Engineer: The target is an AcrR family transcriptional regulator from Actinomycetes: MGRRAGRRRQDVLEGAARVIAERGAEATRFADVAEASGVPISTLQYYFGNREDLLVAAFRHSAATDLAVVRQGLRGTPWERLLHIAHHVAGEEGGGWRVWVESWRWALRDAEWRGEFLRDYAAWRALLAEVIGEGIADGSFGADGDPDRLASQALALLDGLGMPLALADPALKDPDVLADALRRLLSAR

The starting minibinder is: MEEEKRRRRKQAEIKFLEELIAMYEDIIEEFPDEGDDPDIAALLEQQREIIPAFQSMIAEIKAE

Predicted complex (target, then binder):
């Protein structure tokens, strides 16, 4: 019972994320999610109550999944770990970034979700600060700054690639340009 | 040919940074006026600090 409900819930949230990526959060309806997930509308209404709660649950699921996938793949030198993060960001076909952008816009309006969103953002910044701090300590990076400030700037570069890809122009997706910018920021060898 | 590739990569990096600056300027303008919310205030401060850092990177590229 609980195992079946957990798998069904995960399938629903993954379906919701796909619909959000395709249509945006404002245009996403229970019927669209039901079709994408293979779950009846009445079941969605029963478990989530309203569309807004379903959307937030999808945002939460997507955010947690994305960070976990990146962390599982981190290996090697500090620069290699940064490149892994950059390639993960650049390898998203725009779908993951579109969900992230929608959750960001939702955070501007919804104070409760805003708190969760900022904690996820802080977790990304902390991961980058750890990698950057190690690279400064072992001489891989020549940058003189505070690792926390450099991590904020690195995170902004990562957001910059994903945001234009999700919103405007997938032709701007270029992991080499992102790598050039990160190398400049960190004075990486 | 290699000089032109290098020039194109520099131009692409500049364009990337310029679009990023414009995006953050738009985001800062779109934030709600939450004068007493310390989480919003901290986020806006971070966003504002990013813009001059990227402008400095653009200046570096142009000076190369």
């Amino acid at each position: 019972m609980g195992r079946r409900a957990g798998r069904r819930r995960q399938d629903v949230l993954e379906g919701a994320a796909r619909v959000i990526a395709e249509r945006g959060a404002e245009a996403t309806r229970f019927a669209d999610v039901a079709e994408a997930s293979g779950v009846p509308i009445s079941t969605l209404q029963y478990y989530f109550g309203n569309r807004e709660d379903l959307l937030v649950a999808a945002f939460r699921h997507s955010a947690a999944t994305d960070l976990a996938v990146v962390r599982q793949g981190l290996r090697g030198t500090p620069w290699e770990r940064l490149l892994h993060i950059a390639h993960h960001v650049a390898g998203e076909e725009g779908g993951g970034w579109r969900v992230w952008v929608e959750s960001w816009r939702w955070a501007l309006r919804d104070a409760e979700w805003r708190g969760e969103f900022l904690r996820d953002y802080a977790a990304w910044r902390a991961l980058l600060a750890e990698v950057i701090g190690e690279g400064i300590a072992d001489g891989s990076f020549g940058a003189d700054g505070d690792p926390d400030r450099l991590a904020s700037q690195a995170l902004a570069l990562l957001d910059g690639l994903g945001m234009p890809l999700a919103l405007a122009d997938p032709a701007l997706k270029d992991p080499d340009v992102l790598a050039d910018a990160l190398r400049r920021l960190l004075s990486a060898r | 040919m290699e000089e032109e590739k290098r020039r194109r990569r520099k131009q692409a990096e500049i364009k990337f940074l310029e679009e990023l600056i414009a995006m953050y300027e738009d985001i800062i303008e779109e934030f709600p006026d939450e004068g007493d919310d310390p989480d919003i205030a901290a986020l806006l401060e971070q966003q504002r600090e990013i813009i001059p850092a990227f402008q400095s990177m653009i200046a570096e590229i142009k000076a190369e």

Analyst: All structures here are modeled, and every effect on binding is predicted from them, not measured.

Engineer: The first candidate changes the binder by E13Y, E19V, P32D and E49D. Glu13 pairs with target Arg184, Glu19 touches target Leu172, Pro32 has no lasting partner, and Glu49 pairs with target Arg149. What happens?

Analyst: Predicted affinity decreases. Asp49 keeps its salt bridge, but Val19 loses contact, and Tyr13 lies against Arg184 without an opposing charge. Either loss could contribute.

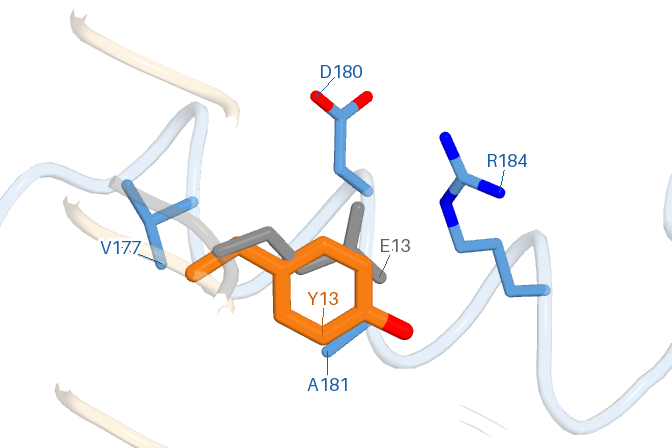
E13Y is shown near target Asp180, Ala181 and Arg184, with the old side chain gray, the new orange and target residues blue. Here and below, any dashes link polar atoms that lie close in one sampled model; some don't hold up in repeat predictions, and the text doesn't count them.

Engineer: What about A12Y, E13P, I27V and E64D? Ala12 grazes target Val177, Ile27 meets target Trp104, and both glutamates pair with target Arg184.

Analyst: The set is computed to be strongly unfavorable. No reliable bound arrangement emerges, so contacts cannot explain it. Proline may disrupt the binder's first helix.

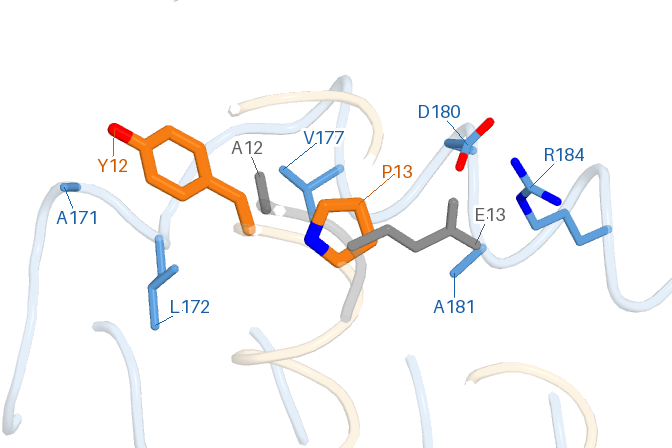
E13P and A12Y are shown with target Val177, Asp180 and Arg184.

Engineer: And E13D, L17Y, D39N and I61S? Glu13 and Ile61 contact target Arg184, Leu17 brushes target Leu157, and Asp39 touches target Leu118.

Analyst: Predicted affinity decreases sharply. The binder's placement is again uncertain, and no single replacement can be blamed.

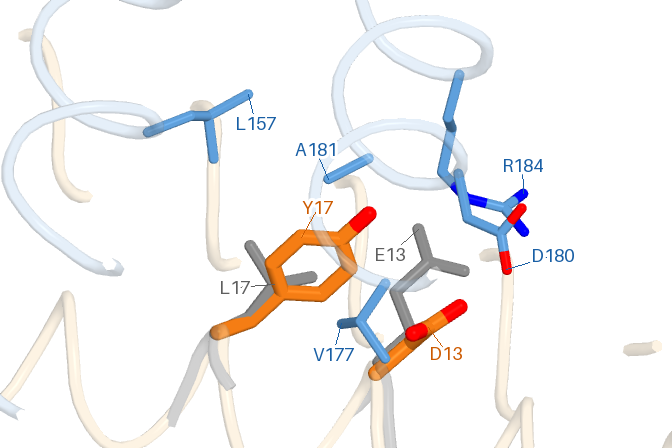
E13D and L17Y, overlaid on the earlier design's pose, appear near target Leu157, Asp180 and Arg184.

Engineer: Take R9H, L20I, I40W and A53R. On the target, Arg9 pairs with Asp180, Leu20 covers Leu157 and Gly160, Ile40 touches Arg114, and Ala53 meets Gln153.

Analyst: This is computed to be favorable and becomes the reference, with all four carried forward. Trp40, on the second helix, spreads across target Ala107, Leu108, Arg114, Phe117 and Leu118, while Arg53 extends to target Leu185. His9 hydrogen-bonds to Asp180, and Ile20 keeps leucine's partners. The large indole plausibly buries more nonpolar surface, though its contribution is not isolated.

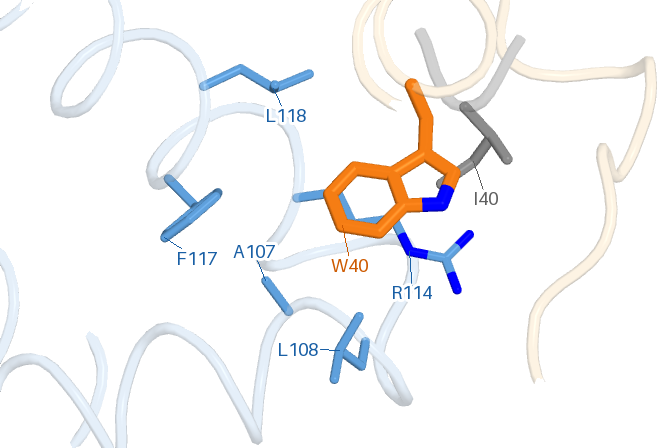
I40W is shown among target Ala107, Leu108, Arg114, Phe117 and Leu118.

Engineer: How do Q46M and F54T fare? Gln46 hydrogen-bonds to target Arg125, and Phe54 rests against target Gln153, Ala156 and Leu157.

Analyst: They bring a large decrease in predicted affinity. Met46 touches Arg125 and target Ser152 without the hydrogen bond. Thr54 bonds to Gln153 but leaves Ala156 and Leu157, and a small polar group probably cannot replace the ring's hydrophobic coverage.

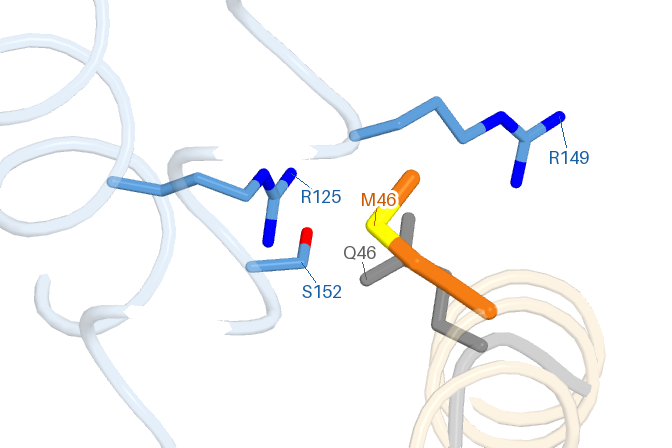
Q46M is shown with target Arg125, Arg149 and Ser152.

Engineer: Consider F16E with M23I. Phe16 sits among target Leu157, Gly160, Leu172, Val177, Leu178 and Ala181, while Met23 touches target Met163.

Analyst: The pair is computed to be highly unfavorable. Ile23 still meets Met163, but Glu16 retains only Leu172. The likely cost is trading an aromatic ring for a charge in a greasy pocket.

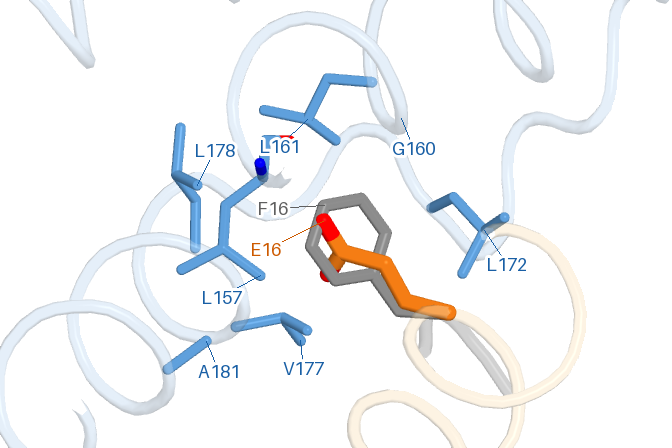
F16E is shown with target Leu157, Gly160, Leu161, Val177 and Leu178.

Engineer: What of K15W and I50R? Lys15 pairs with target Asp169 and touches target Leu172; Ile50 contacts target Gln153 and Ala156.

Analyst: Predicted affinity decreases steeply. Trp15 gives up the salt bridge and only skims the target. Arg50 hydrogen-bonds to target Tyr121 and Ser152, but binder Trp40 loses target Arg114. The new bonds may not repay the cost of accommodating a long, charged side chain.

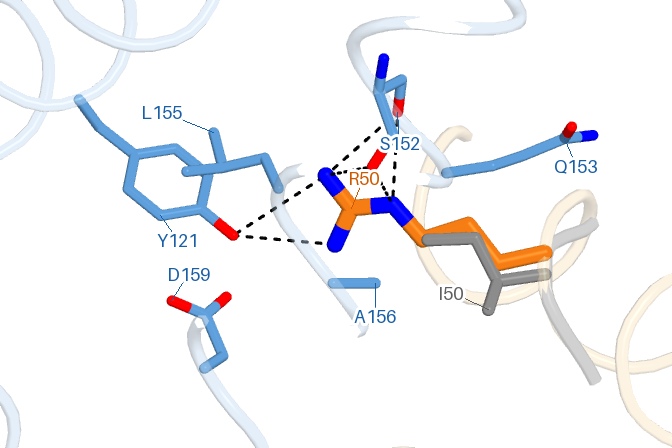
I50R is shown with target Tyr121, Ser152, Gln153 and Ala156.

Engineer: Suppose we take E19D and I27D. Glu19 now only grazes target Leu172, and Ile27 lies against target Trp104.

Analyst: Predicted affinity is essentially unchanged, so the reference stays. Asp19 lightly touches Leu172 and target Met163, and Asp27 still meets Trp104. Both positions may be exposed enough to tolerate a short acid.

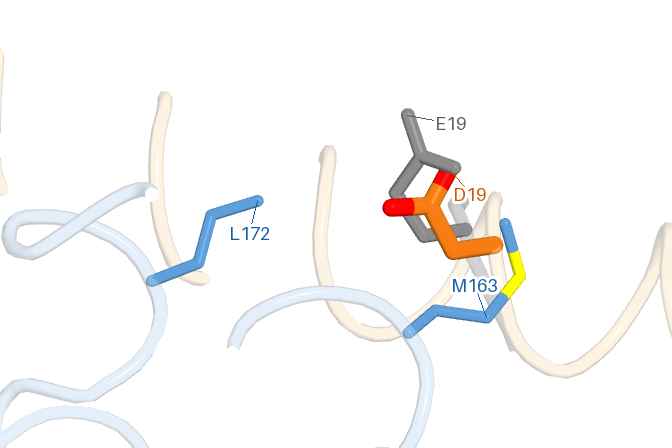
E19D is shown beside target Met163 and Leu172.

Engineer: How about Y24L and R53G? Tyr24 contacts target Ala156, and Arg53 spans target Gln153 and Leu185.

Analyst: That is computed to be very unfavorable. Leu24 falls out of contact, and Gly53 scarcely reaches Gln153. Binder Ile50 also loses Ala156, and binder Glu60 its salt bridge to target Arg184. Smaller side chains probably leave gaps, and glycine may loosen the helix.

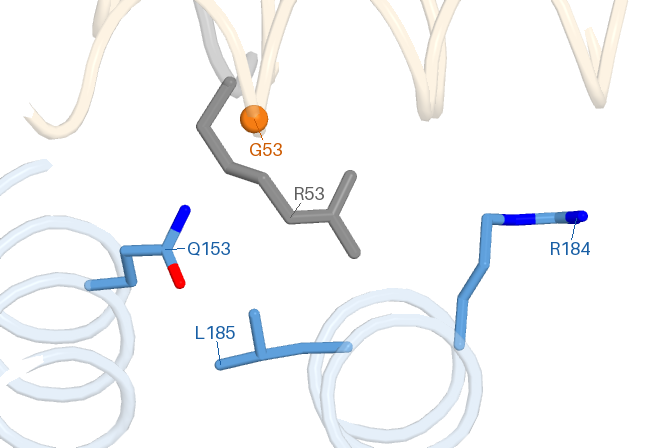
R53G is shown with target Gln153, Arg184 and Leu185.

Engineer: Next come M23Y, L43I, Q47V and R53M. On the target, Met23 meets Met163, Leu43 meets Leu118 and Tyr121, Gln47 brushes Tyr121, and Arg53 contacts Gln153 and Leu185.

Analyst: Predicted affinity decreases greatly. The complex is too uncertain to read contacts from. Isoleucine and valine branch near the backbone, which could weaken the second helix, but that is conjecture.

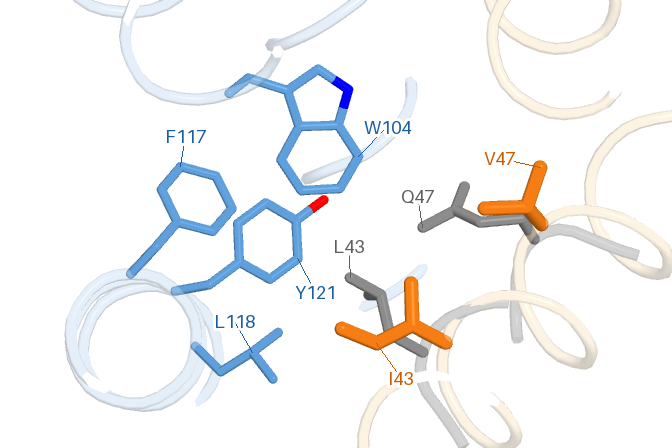
L43I and Q47V are shown near target Trp104, Leu118 and Tyr121.

Engineer: What follows from K15G, I20W, E34Q and I61M? Lys15 contacts target Asp169 and Leu172, Ile20 covers target Leu157 and Gly160, Glu34 has no regular partner, and Ile61 touches target Arg184.

Analyst: The combination is computed to be strongly unfavorable. Gly15 loses its partners, Gln34 stays free, and Met61 keeps Arg184. Trp20 shifts to target Ala156, while binder Phe16 loses target Leu178 and Ala181. Tryptophan may be too bulky where leucine and isoleucine fit.

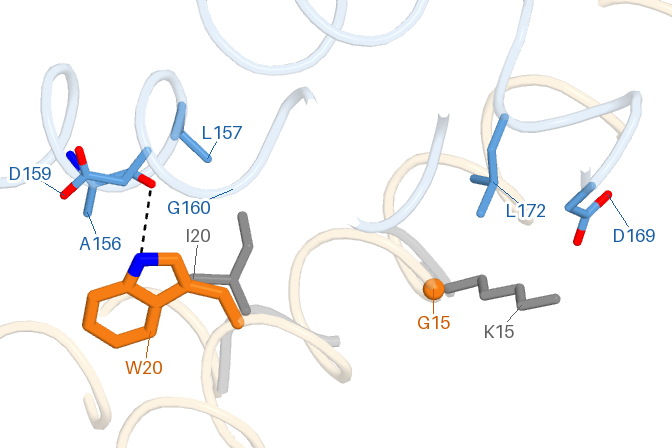
I20W and K15G are shown with target Ala156, Leu157, Gly160, Asp169 and Leu172.

Engineer: And E13K, K15Y, F31Y and L43P? On the target, Glu13 lies between Asp180 and Arg184, Lys15 pairs with Asp169, Phe31 touches Leu108, and Leu43 meets Leu118 and Tyr121.

Analyst: Predicted affinity decreases. Lys13 pairs with Asp180 but faces Arg184's like charge, exchanging one repulsion for another. Tyr15 hydrogen-bonds to Asp169, and Tyr31 moves to target Arg114. Pro43 loses contact and may distort its helix, which could explain why binder Trp40 leaves Leu108.

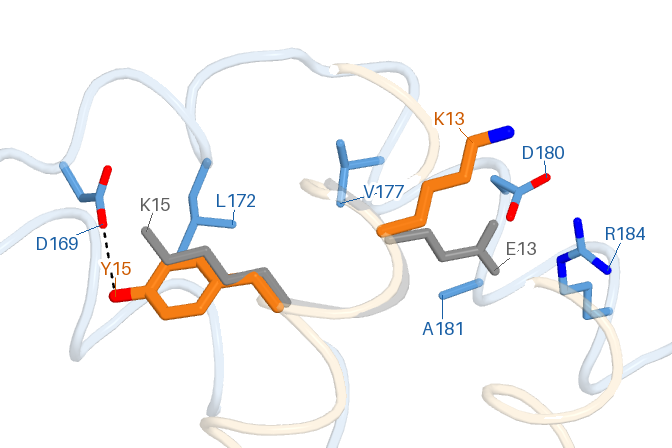
E13K and K15Y are shown with target Asp169, Leu172, Asp180 and Arg184.

Engineer: Take E34D and L43M. Glu34 is in the binder's loop without a lasting partner, and Leu43 contacts target Leu118 and Tyr121.

Analyst: Predicted affinity increases, and the reference adopts both. Met43 keeps those contacts and adds target Trp104, while Asp34 remains unengaged. Methionine's flexible, unbranched chain probably suits this aromatic patch, although an effect on the loop cannot be excluded.

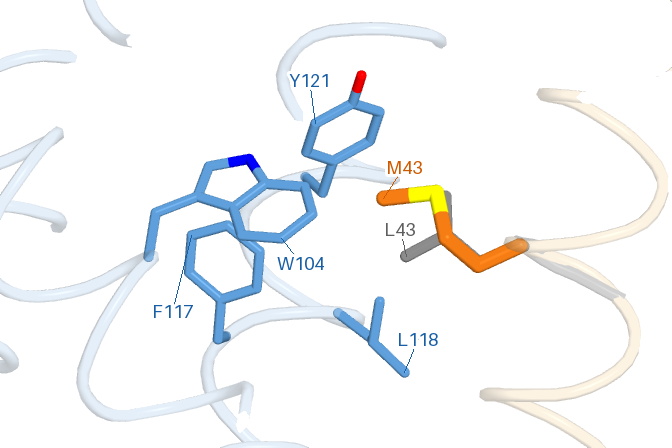
L43M is shown with target Trp104, Phe117, Leu118 and Tyr121.

Engineer: What about F16Y and I50T? Phe16 nestles among target Leu157, Gly160, Leu161, Val177 and Leu178, and Ile50 touches target Gln153 and Ala156.

Analyst: The pair is computed to be favorable, making this the new reference. Tyr16 preserves the ring's contacts and hydrogen-bonds to the backbone of Leu157 and Leu161. Thr50 keeps only Gln153, and binder Asp37 loses its salt bridge to target Arg114. The likeliest gain is that tyrosine, unlike glutamate, adds a polar anchor while still filling the pocket.

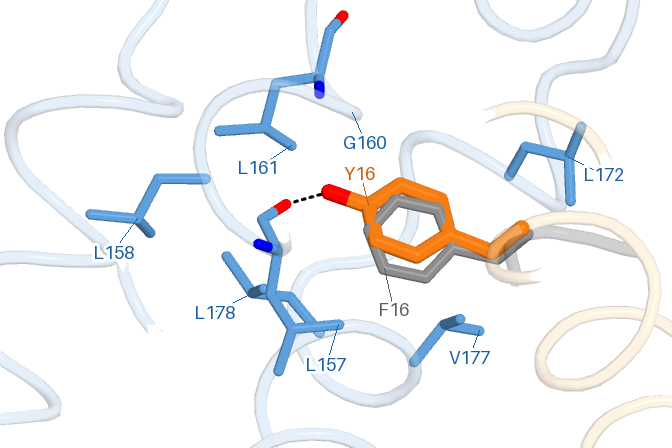
F16Y is shown among target Leu157, Gly160, Leu161, Val177 and Leu178.

Engineer: And E19L with E60Q? Glu19 now touches target Met163 and Leu165, and Glu60 pairs with target Arg184.

Analyst: The effect is computed to be about neutral, so neither is kept. Leu19 touches only Leu165, and Gln60 meets Arg184 without a salt bridge. Binder Lys15 regains its pairing with target Asp169, which may compensate, or the lost bridge may matter little.

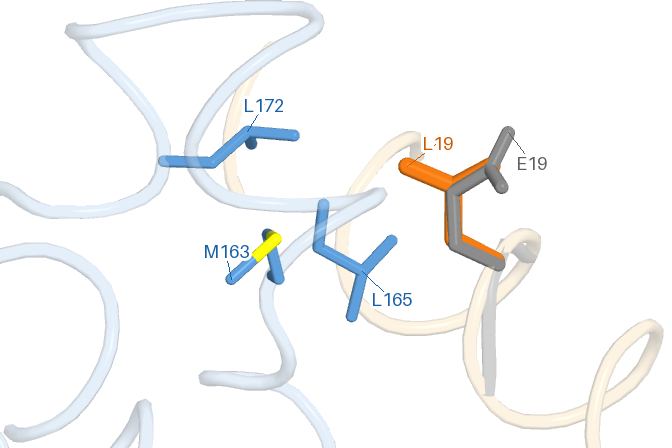
E19L is shown with target Met163, Leu165 and Leu172.

Engineer: Which design is best overall?

Analyst: The one carrying R9H, F16Y, L20I, E34D, I40W, L43M, I50T and A53R, with a confidently modeled interface and a large increase in predicted affinity over the start: MEEEKRRRHKQAEIKYLEEIIAMYEDIIEEFPDDGDDPDWAAMLEQQRETIPRFQSMIAEIKAE

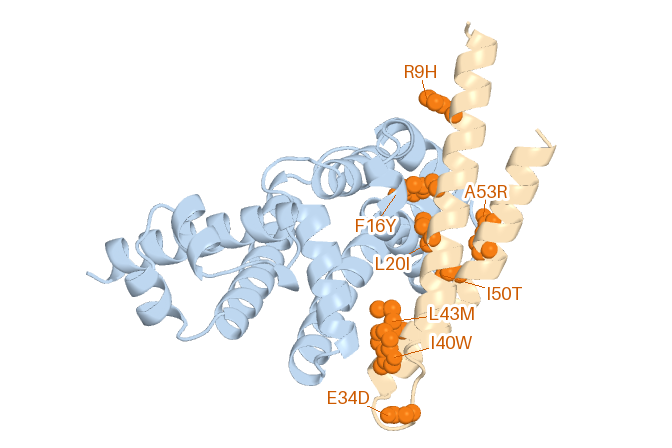
The final complex is shown with the target pale blue, the binder pale orange and side chains that differ from the start as orange spheres.

Engineer: What does this target want from a binder?

Analyst: The predictions favor two intact helices covering its nonpolar patches, though replacements come in groups, so individual roles are inferred. On the first helix, binder position 16 suits an aromatic ring, preferably tyrosine, in the pocket around target Leu157, Leu161 and Leu178. Position 20 suits a medium aliphatic residue against target Gly160, and Tyr24 reaches target Ala156 and Asp159.

On the second helix, Trp40 and Met43 offer a broad ring and a flexible hydrophobic chain to target Trp104, Leu108, Leu118 and Tyr121. Position 50 suits a compact residue, Arg53 reaches target Leu185, and Phe54 covers target Ala156 and Leu157. Binder Glu13, Glu49 and Lys15 complement target Arg184, Arg149 and Asp169, while positions 19, 27 and 60 appear more tolerant.

The predictions argue against proline or glycine within the helices, an acid at 16, bulk at 20 or 50, and shrinking the rings at 24 or 54. New hydrogen bonds look most useful when the hydrophobic contacts around them survive.